The target is a bacterial protein annotated as containing a putative transposase helix-turn-helix domain, and the sequence used here may be just one domain of it. The binder is a 124-residue nanobody, numbered sequentially along its chain.

Target: MTKIRKAYRFQLKTNEEIESRLVRICGSARFVWNKCLAMNLDRLEKKQPIIWYNELAFWLTLWKRSVEYGFLKECPSQVLQQKLMDLDRAFRDGFDRNQPL

Starting nanobody: DVQLVESGGGLVQPGGSLRLSCAYSGSTSGIALVDWYRQAPGKERELVAGIIFIGEGEADSTNYADSVKGRFTISRDSAKNTVYLQMNSLKPEDTAVYYCNAFSRLNGIEYDYWGQGTQVTVSS

The predicted pose of the binder on its target:
């Protein structure tokens, strides 16, 4: 008798409000990633030191306190902090294996 | 320790202008951000404008609430340890106590400092 594979298929019950919140969280995470990436790529081009996690986290704090980027307060802090850690790891991996980006 | 002193408030007619000053003193080398907030009677304090202190050779980064964009300008004079808020085309809705806030980081510790506030009244 062939083993039956059970695949759990979650059909999330979402409403318009929940889906809208998820889109904003994902957008905020991508925004932070792209902004920090652009900062560090510009610093590489100018032969300036890379900004690592501790300083990126401080920049995130400053942005959250601004009117322009205050929308970042609506995103869970852990999500944004994880993006900064991921970016930091990506730059460290790039230096360890290859020349700077 | 940082001290903030706001000045420049007063009574002005609609369409008029005022310039607020926020003089900061004390252990100021850690200041990274200065904001202007305002609080109208019966309302919550709201962020109006901010200036992030960028290092030597770079322009400071400024930002504004939508309700004041194009009318208010935040700037700083590092030599005078002062941040300004130039307020043009004032409206009765701008009536509030305006507070300066300085956000500082020293030795990995973050601090908030507040001034006592200065009253702005826009009335015909």
């Amino acid at each position: 008798m062939t083993k039956i594979r059970k695949a759990y298929r979650f059909q999330l019950k979402t409403n318009e409000e929940i889906e809208s919140r998820l889109v904003r969280i994902c957008g905020s995470a991508r925004f932070v990633w792209n902004k920090c990436l652009a900062m560090n790529l510009d610093r590489l081009e100018k032969k300036q030191p890379i900004i690592w996690y501790n300083e990126l986290a401080f920049w995130l704090t400053l942005w959250k306190r601004s009117v322009e980027y205050g929308f970042l307060k609506e995103c869970p802090s852990q999500v944004l902090q994880q993006k900064l850690m991921d970016l930091d790891r990506a730059f460290r991996d790039g230096f360890d294996r290859n020349q700077p980006l | 320790d940082v001290q903030l002193v706001e000045s420049g408030g007063g009574l002005v007619q609609p369409g008029g202008s005022l310039r607020l000053s926020c003089a900061y003193s004390g252990s100021t080398s850690g200041i990274a951000l200065v904001d202007w907030y305002r609080q109208a009677p019966g309302k919550e304090r709201e962020l109006v404008a901010g200036i992030i202190f960028i290092g030597e050779g770079e322009a400071d980064s400024t930002n504004y609430a939508d309700s004041v964009k194009g009318r208010f300008t935040i700037s700083r004079d590092s030599a005078k340890n002062t941040v300004y808020l130039q307020m043009n085309s004032l409206k009765p809705e701008d009536t509030a106590v305006y507070y300066c806030n300085a956000f500082s980081r020293l030795n990995g510790i973050e601090y908030d400092y507040w001034g006592q506030g200065t009253q702005v009244t826009v009335s015909s």

The site is a largely helical surface where the target's hydrophobic F58, W59 and L62 lie between its charged E55 and R65. At the start, the binder's A32, L33, I52, I54 and F103 cover the hydrophobic patch, while its R105 and D112 pair with the two charges. All structures and mutation effects here are computed, not measured. Each design is compared with the template, the best sequence up to that point.

## Design 1

Entry N101S+R105W, predicted effect: strongly unfavorable for binding. In the template's CDR3, N101 hydrogen-bonds to target R65, and R105 forms a salt bridge with target E55 while resting on F58. Serine has less reach and tryptophan has no charge, so either could be responsible. The variant finds no reliable pose, and the template stays.

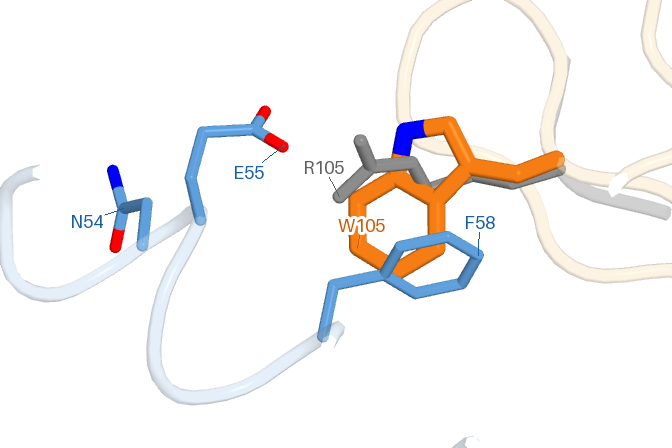
R105W laid onto the template's pose near target N54, E55 and F58, with the old side chain gray, the new one orange and target residues blue. In every panel, a dashed line is a polar contact in that particular model; the text goes by what most predictions agree on, which may be fewer bonds.

## Design 2

The D112W mutation is predicted to compromise affinity severely. It replaces the CDR3 aspartate that pairs with target R65, and the model cannot place the resulting binder with confidence. The large indole may fit poorly here, offering nothing in return for the salt bridge. The mutation is dropped.

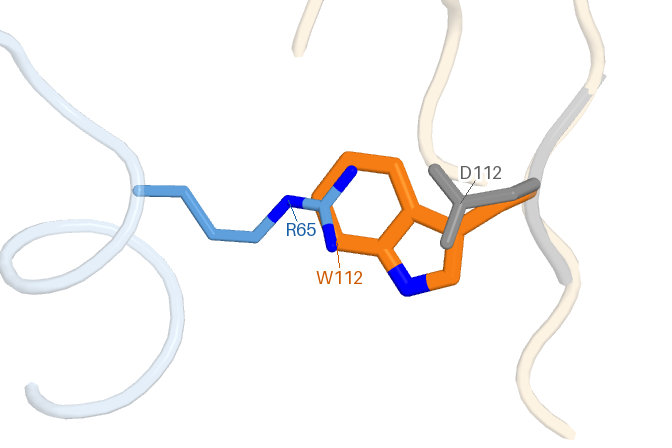
D112W laid onto the template's pose beside target R65.

## Design 3

If the binder is edited by A32G+G57F, it is expected to bind more strongly. In CDR1, A32 lies against target F58 and L62, whereas glycine only grazes L62. In CDR2, position 57 goes from no stable contact to a ring resting on target R43, Q48 and P49.

Binder I54 also gains target F58 and L62, and binder E58 reaches target M39, although the salt bridge from binder R105 to target E55 is lost. Broader CDR2 packing probably explains the gain, but neither mutation is tested alone. Both enter the template.

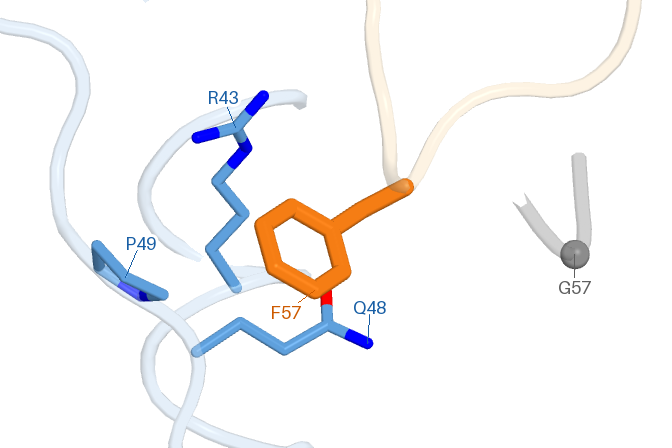
G57F with target R43, Q48 and P49, the old binder laid onto the new pose.

## Design 4

The F57Y+R105W form is modelled to grip the target far less tightly. It adds a hydroxyl to the ring lying on target R43, Q48 and P49, and removes the arginine that now hydrogen-bonds to the backbone of target N54 and rests on F58. No dependable pose emerges. R105W also appears in design 1, which casts suspicion on it without clearing the tyrosine. Neither is kept.

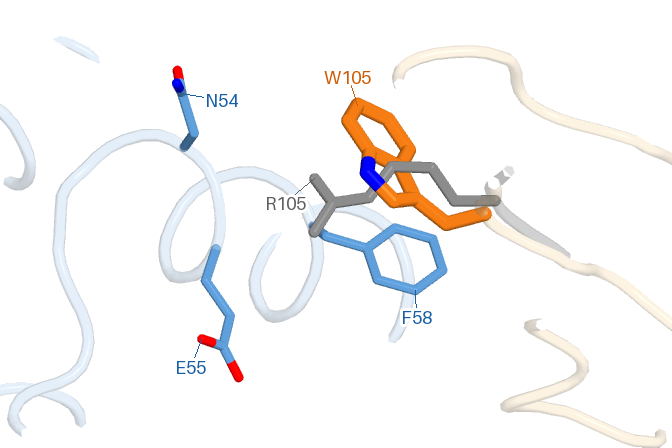
R105W laid onto the template's pose near target N54, E55 and F58.

## Design 5

Note re I52W: greatly weakens predicted affinity. This CDR2 isoleucine sits against target W59 and L62, and with tryptophan the docking becomes uncertain. The position seems to have room for a compact hydrophobic side chain but not a double ring. I52 stays.

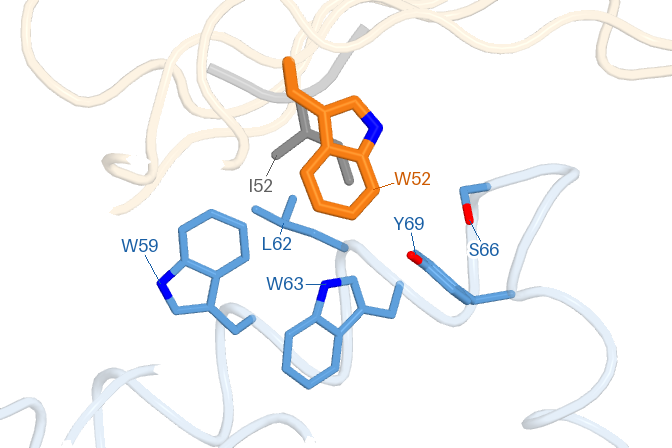
I52W with target W59, L62, W63, S66 and Y69.

## Design 6

Entry G55F+R105K, computed effect: highly unfavorable for binding. Binder G55 only brushes target W59, while R105 holds the target's N54 backbone and F58. Phenylalanine may crowd CDR2 or restrict a turn that glycine allows. Lysine keeps the charge but lacks arginine's flat hydrogen-bonding group. There is no credible pose to help separate these possibilities, and the template stands.

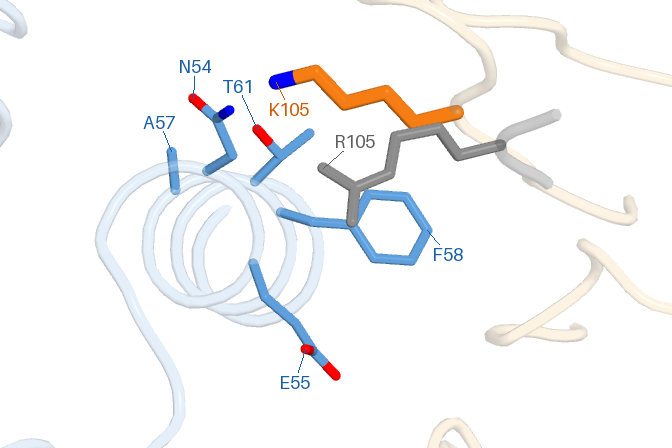
R105K with target N54, E55, A57, F58 and T61.

## Design 7

The I54F+E110A+D112Y mutations boost predicted affinity. The pose shifts, and binder position 54 moves from target F58, W59 and L62 to W59, L62, W63, S66 and Y69, an aromatic-rich surface that should suit phenylalanine. In CDR3, A110 settles on target F58, which the glutamate only skimmed along with T61. Y112 gives up the salt bridge and makes just light contact with target R65.

Binder D35 pairs with R65 instead, and binder I52 trades target W59 for R65 and S66. Binder L47 leaves target V67, and binder F57 leaves target Q48. The F54 packing is an attractive explanation, but no single mutation can be credited. All three are carried forward.

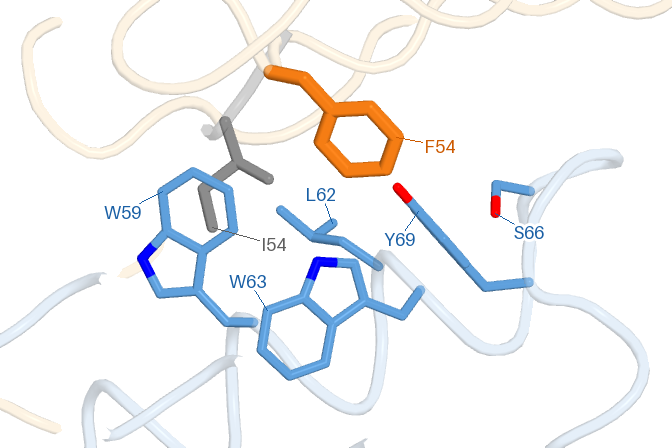
I54F with target W59, L62, W63, S66 and Y69, the old binder laid onto the new pose.

## Design 8

With A110E, the binder is expected to bind more strongly. Alanine and glutamate both lie against target F58, so the contacts do not explain the difference. This reversal does suggest that the previous gain did not depend on E110A. The template takes back E110 and keeps F54 and Y112.

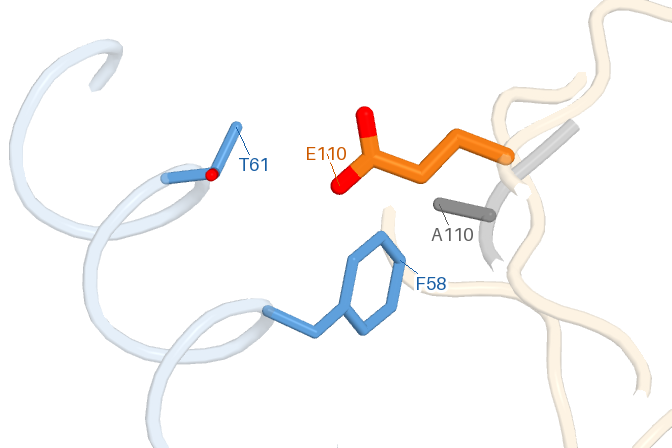
A110E with target F58 and T61.

## Design 9

The F53G+E56R form is predicted to hold the target much more loosely. Binder F53 makes only a glancing contact with target W59, and glycine makes no lasting one. Binder E56 pairs with target R43, despite the like charge of D42 nearby. Arginine turns instead to target E55, F58 and W59.

Those new contacts come with a loss, as binder F54 leaves target W59, L62 and W63. A more flexible loop, the reversed charge or both may displace it. The template is unchanged.

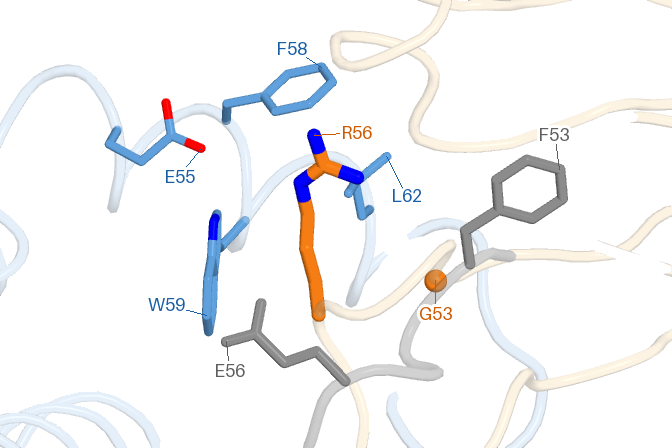
E56R and F53G with target E55, F58, W59 and L62, the old binder laid onto the new pose.

## Design 10

Note re G32S+F103Y+E110L: sharply lowers computed affinity. S32 presses on target F58 and W59, where glycine only skimmed F58 and L62. In CDR3, F103 covers target F58, T61 and L62, but tyrosine keeps just a slight touch on F58. L110 rests on F58, as glutamate did.

The pose moves: binder I52 loses target R65, binder F54 loses target L62, and binder E56 switches from target R43 to K46. Weaker coverage of the hydrophobic center is a likely cause, though the mutations cannot be separated. None is retained.

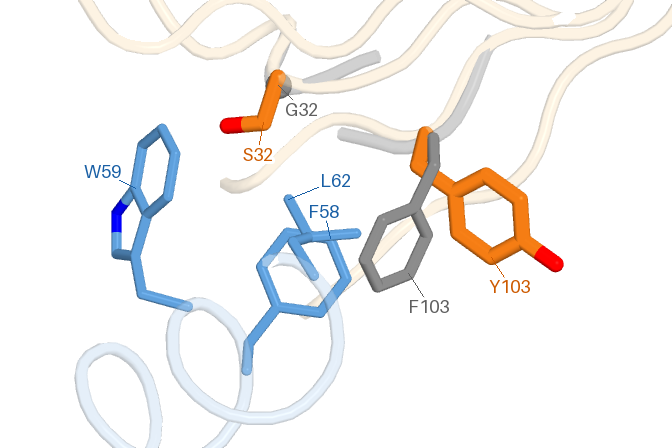
F103Y and G32S with target F58, W59 and L62, the old binder laid onto the new pose.

## Design 11

Entry F54R+F57G+E58I, modelled effect: very unfavorable for binding. It puts a charge in place of the ring on target W59, L62, W63, S66 and Y69, and deletes the ring that now lies on target M39, R43, I51 and W59. It also removes binder E58, which forms a salt bridge with target K35 and both hydrogen-bonds to and leans on Y69. Any of these losses could account for the lack of a settled pose. The template stays.

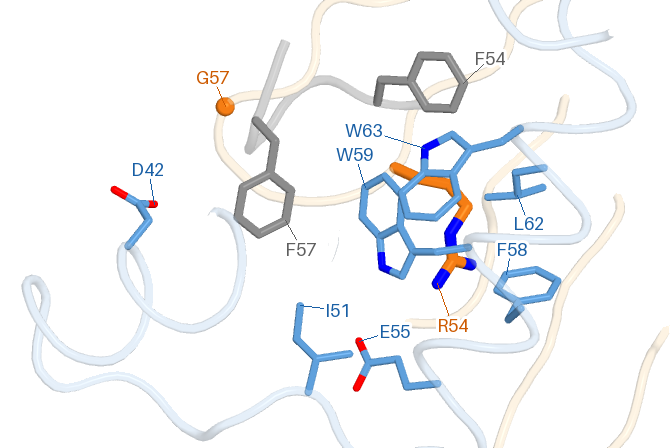
F54R and F57G laid onto the template's pose near target D42, I51, E55, F58, W59, L62 and W63.

## Design 12

The F57S+E58I mutations heavily compromise predicted affinity. Binder F54 is left intact this time, yet the complex is again uncertain. Serine is probably too small and polar to cover target M39, I51 and W59, and isoleucine cannot make polar bonds to target K35 and Y69. Their separate costs are unknown, and both are discarded.

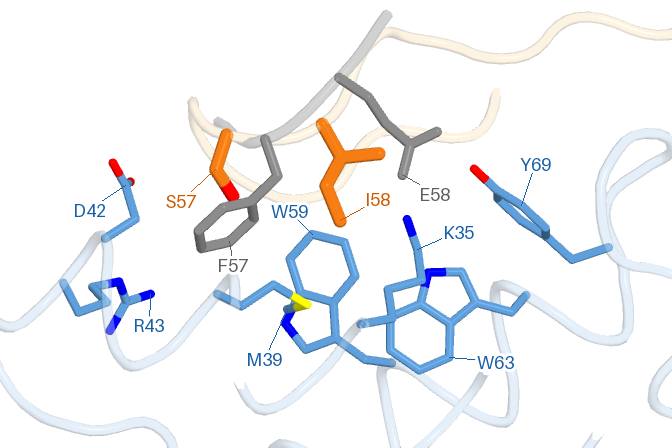
F57S and E58I laid onto the template's pose near target K35, M39, D42, R43, W59, W63 and Y69.

## Design 13

Edited by F57H+Y112E, the binder is expected to bind far less strongly. Histidine offers a smaller, more polar ring to the mostly hydrophobic surface under F57. Binder Y112 hydrogen-bonds to target R65 in this template, and glutamate could in principle pair with that arginine, but no trustworthy pose forms. A complementary charge is not enough in this combination, and the template is kept.

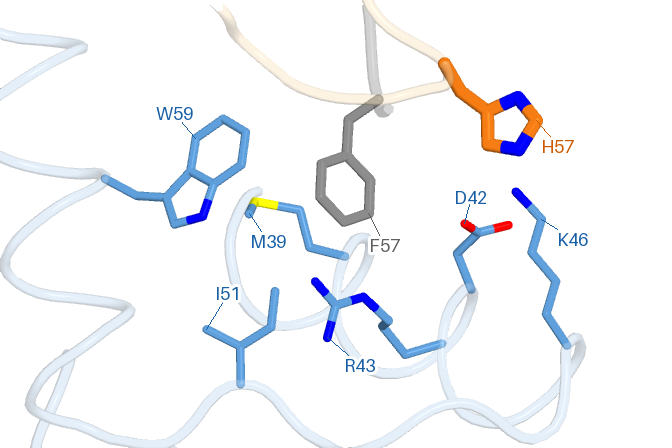
F57H laid onto the template's pose near target M39, D42, R43, K46, I51 and W59.

## Design 14

The I52L+F103Y form is computed to grip the target much less tightly. Leucine changes the branching of the side chain against target L62, R65 and S66, and tyrosine adds a hydroxyl to the ring on target F58, T61 and L62. Both changes look conservative, yet the binder has no convincing placement. F103Y recurs from design 10, so leucine may not be the cause. Neither goes forward.

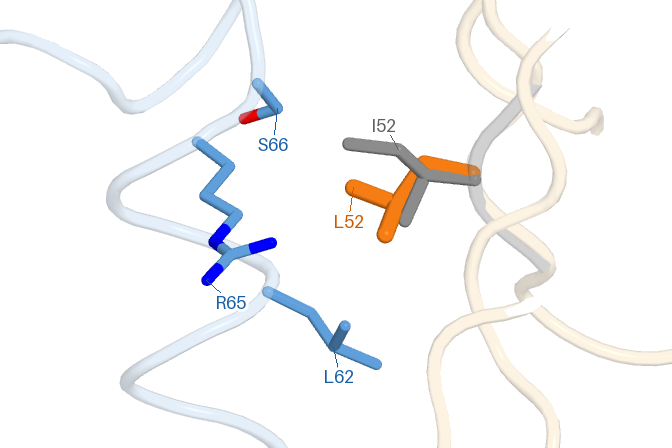
I52L laid onto the template's pose near target L62, R65 and S66.

## Design 15

Note re F54P+F103Y+Y112Q: greatly reduces predicted affinity. Proline removes the ring on the target's W59, W63 and Y69 surface and constrains the CDR2 backbone. F103Y again alters the ring on target F58, while glutamine replaces the tyrosine bonded to target R65. The pose is unresolved and the blame cannot be divided. The template stays.

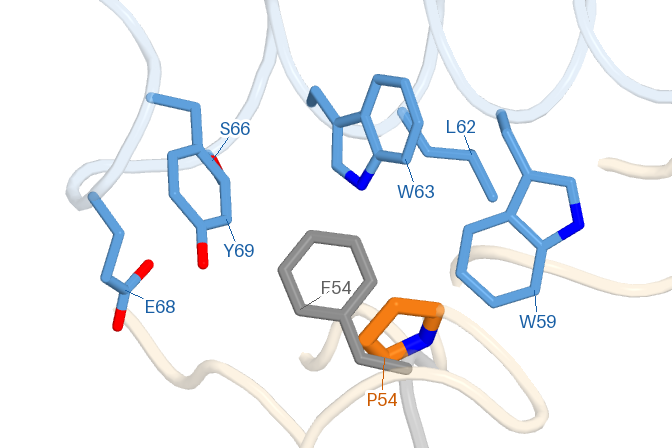
F54P laid onto the template's pose near target W59, L62, W63, S66, E68 and Y69.

## Design 16

Entry Y112N, predicted effect: unfavorable for binding. Asparagine hydrogen-bonds to target R65 just as tyrosine does, so the contacts alone do not account for the decline. Tyrosine's reach or shape may hold CDR3 in a better position. Y112 is retained.

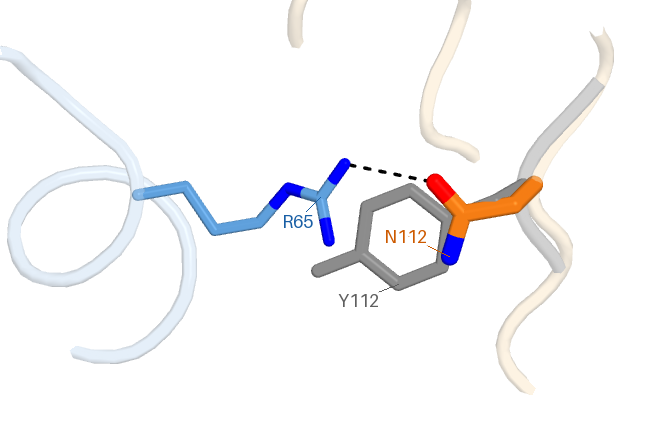
Y112N with target R65, the old binder laid onto the new pose.

## The best design

The best overall is design 8, which differs from the start by A32G+I54F+G57F+D112Y. It is predicted to bind far better than the starting nanobody, with moderate confidence in the interface.

Final nanobody: DVQLVESGGGLVQPGGSLRLSCAYSGSTSGIGLVDWYRQAPGKERELVAGIIFFGEFEADSTNYADSVKGRFTISRDSAKNTVYLQMNSLKPEDTAVYYCNAFSRLNGIEYYYWGQGTQVTVSS

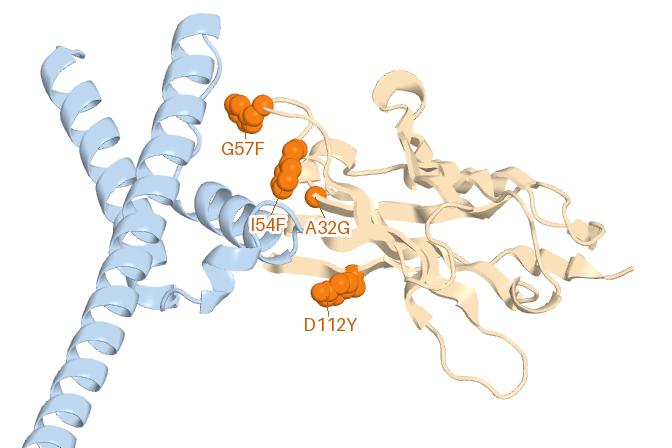
The final complex, target pale blue and binder pale orange, with side chains that differ from the start as orange spheres.

## What this target wants

The predictions favor broad hydrophobic coverage. Binder F54 lies on the target's W59, L62, W63 and Y69, binder F57 on its M39, I51 and W59, and binder F103 on its F58, T61 and L62. Compact aliphatic residues, binder L33 and I52, fill in around target L62 and R65.

Around that core, the favored design has matched polar partners: binder E56 with target R43, binder E58 with target K35 and Y69, binder S61 with target E68, and binder R105 with target E55. In single comparisons, glutamate is preferred to alanine at binder position 110, and tyrosine to asparagine at 112, beside target R65.

The clearest changes to avoid are tryptophan at binder positions 52 and 112, each unfavorable alone in the template tested. The predictions also disfavor every design that replaces F54, F57, F103 or R105, alters E56 or E58, or adds a ring at 55. Those results all come from combined mutations, so they are weaker evidence about any one position.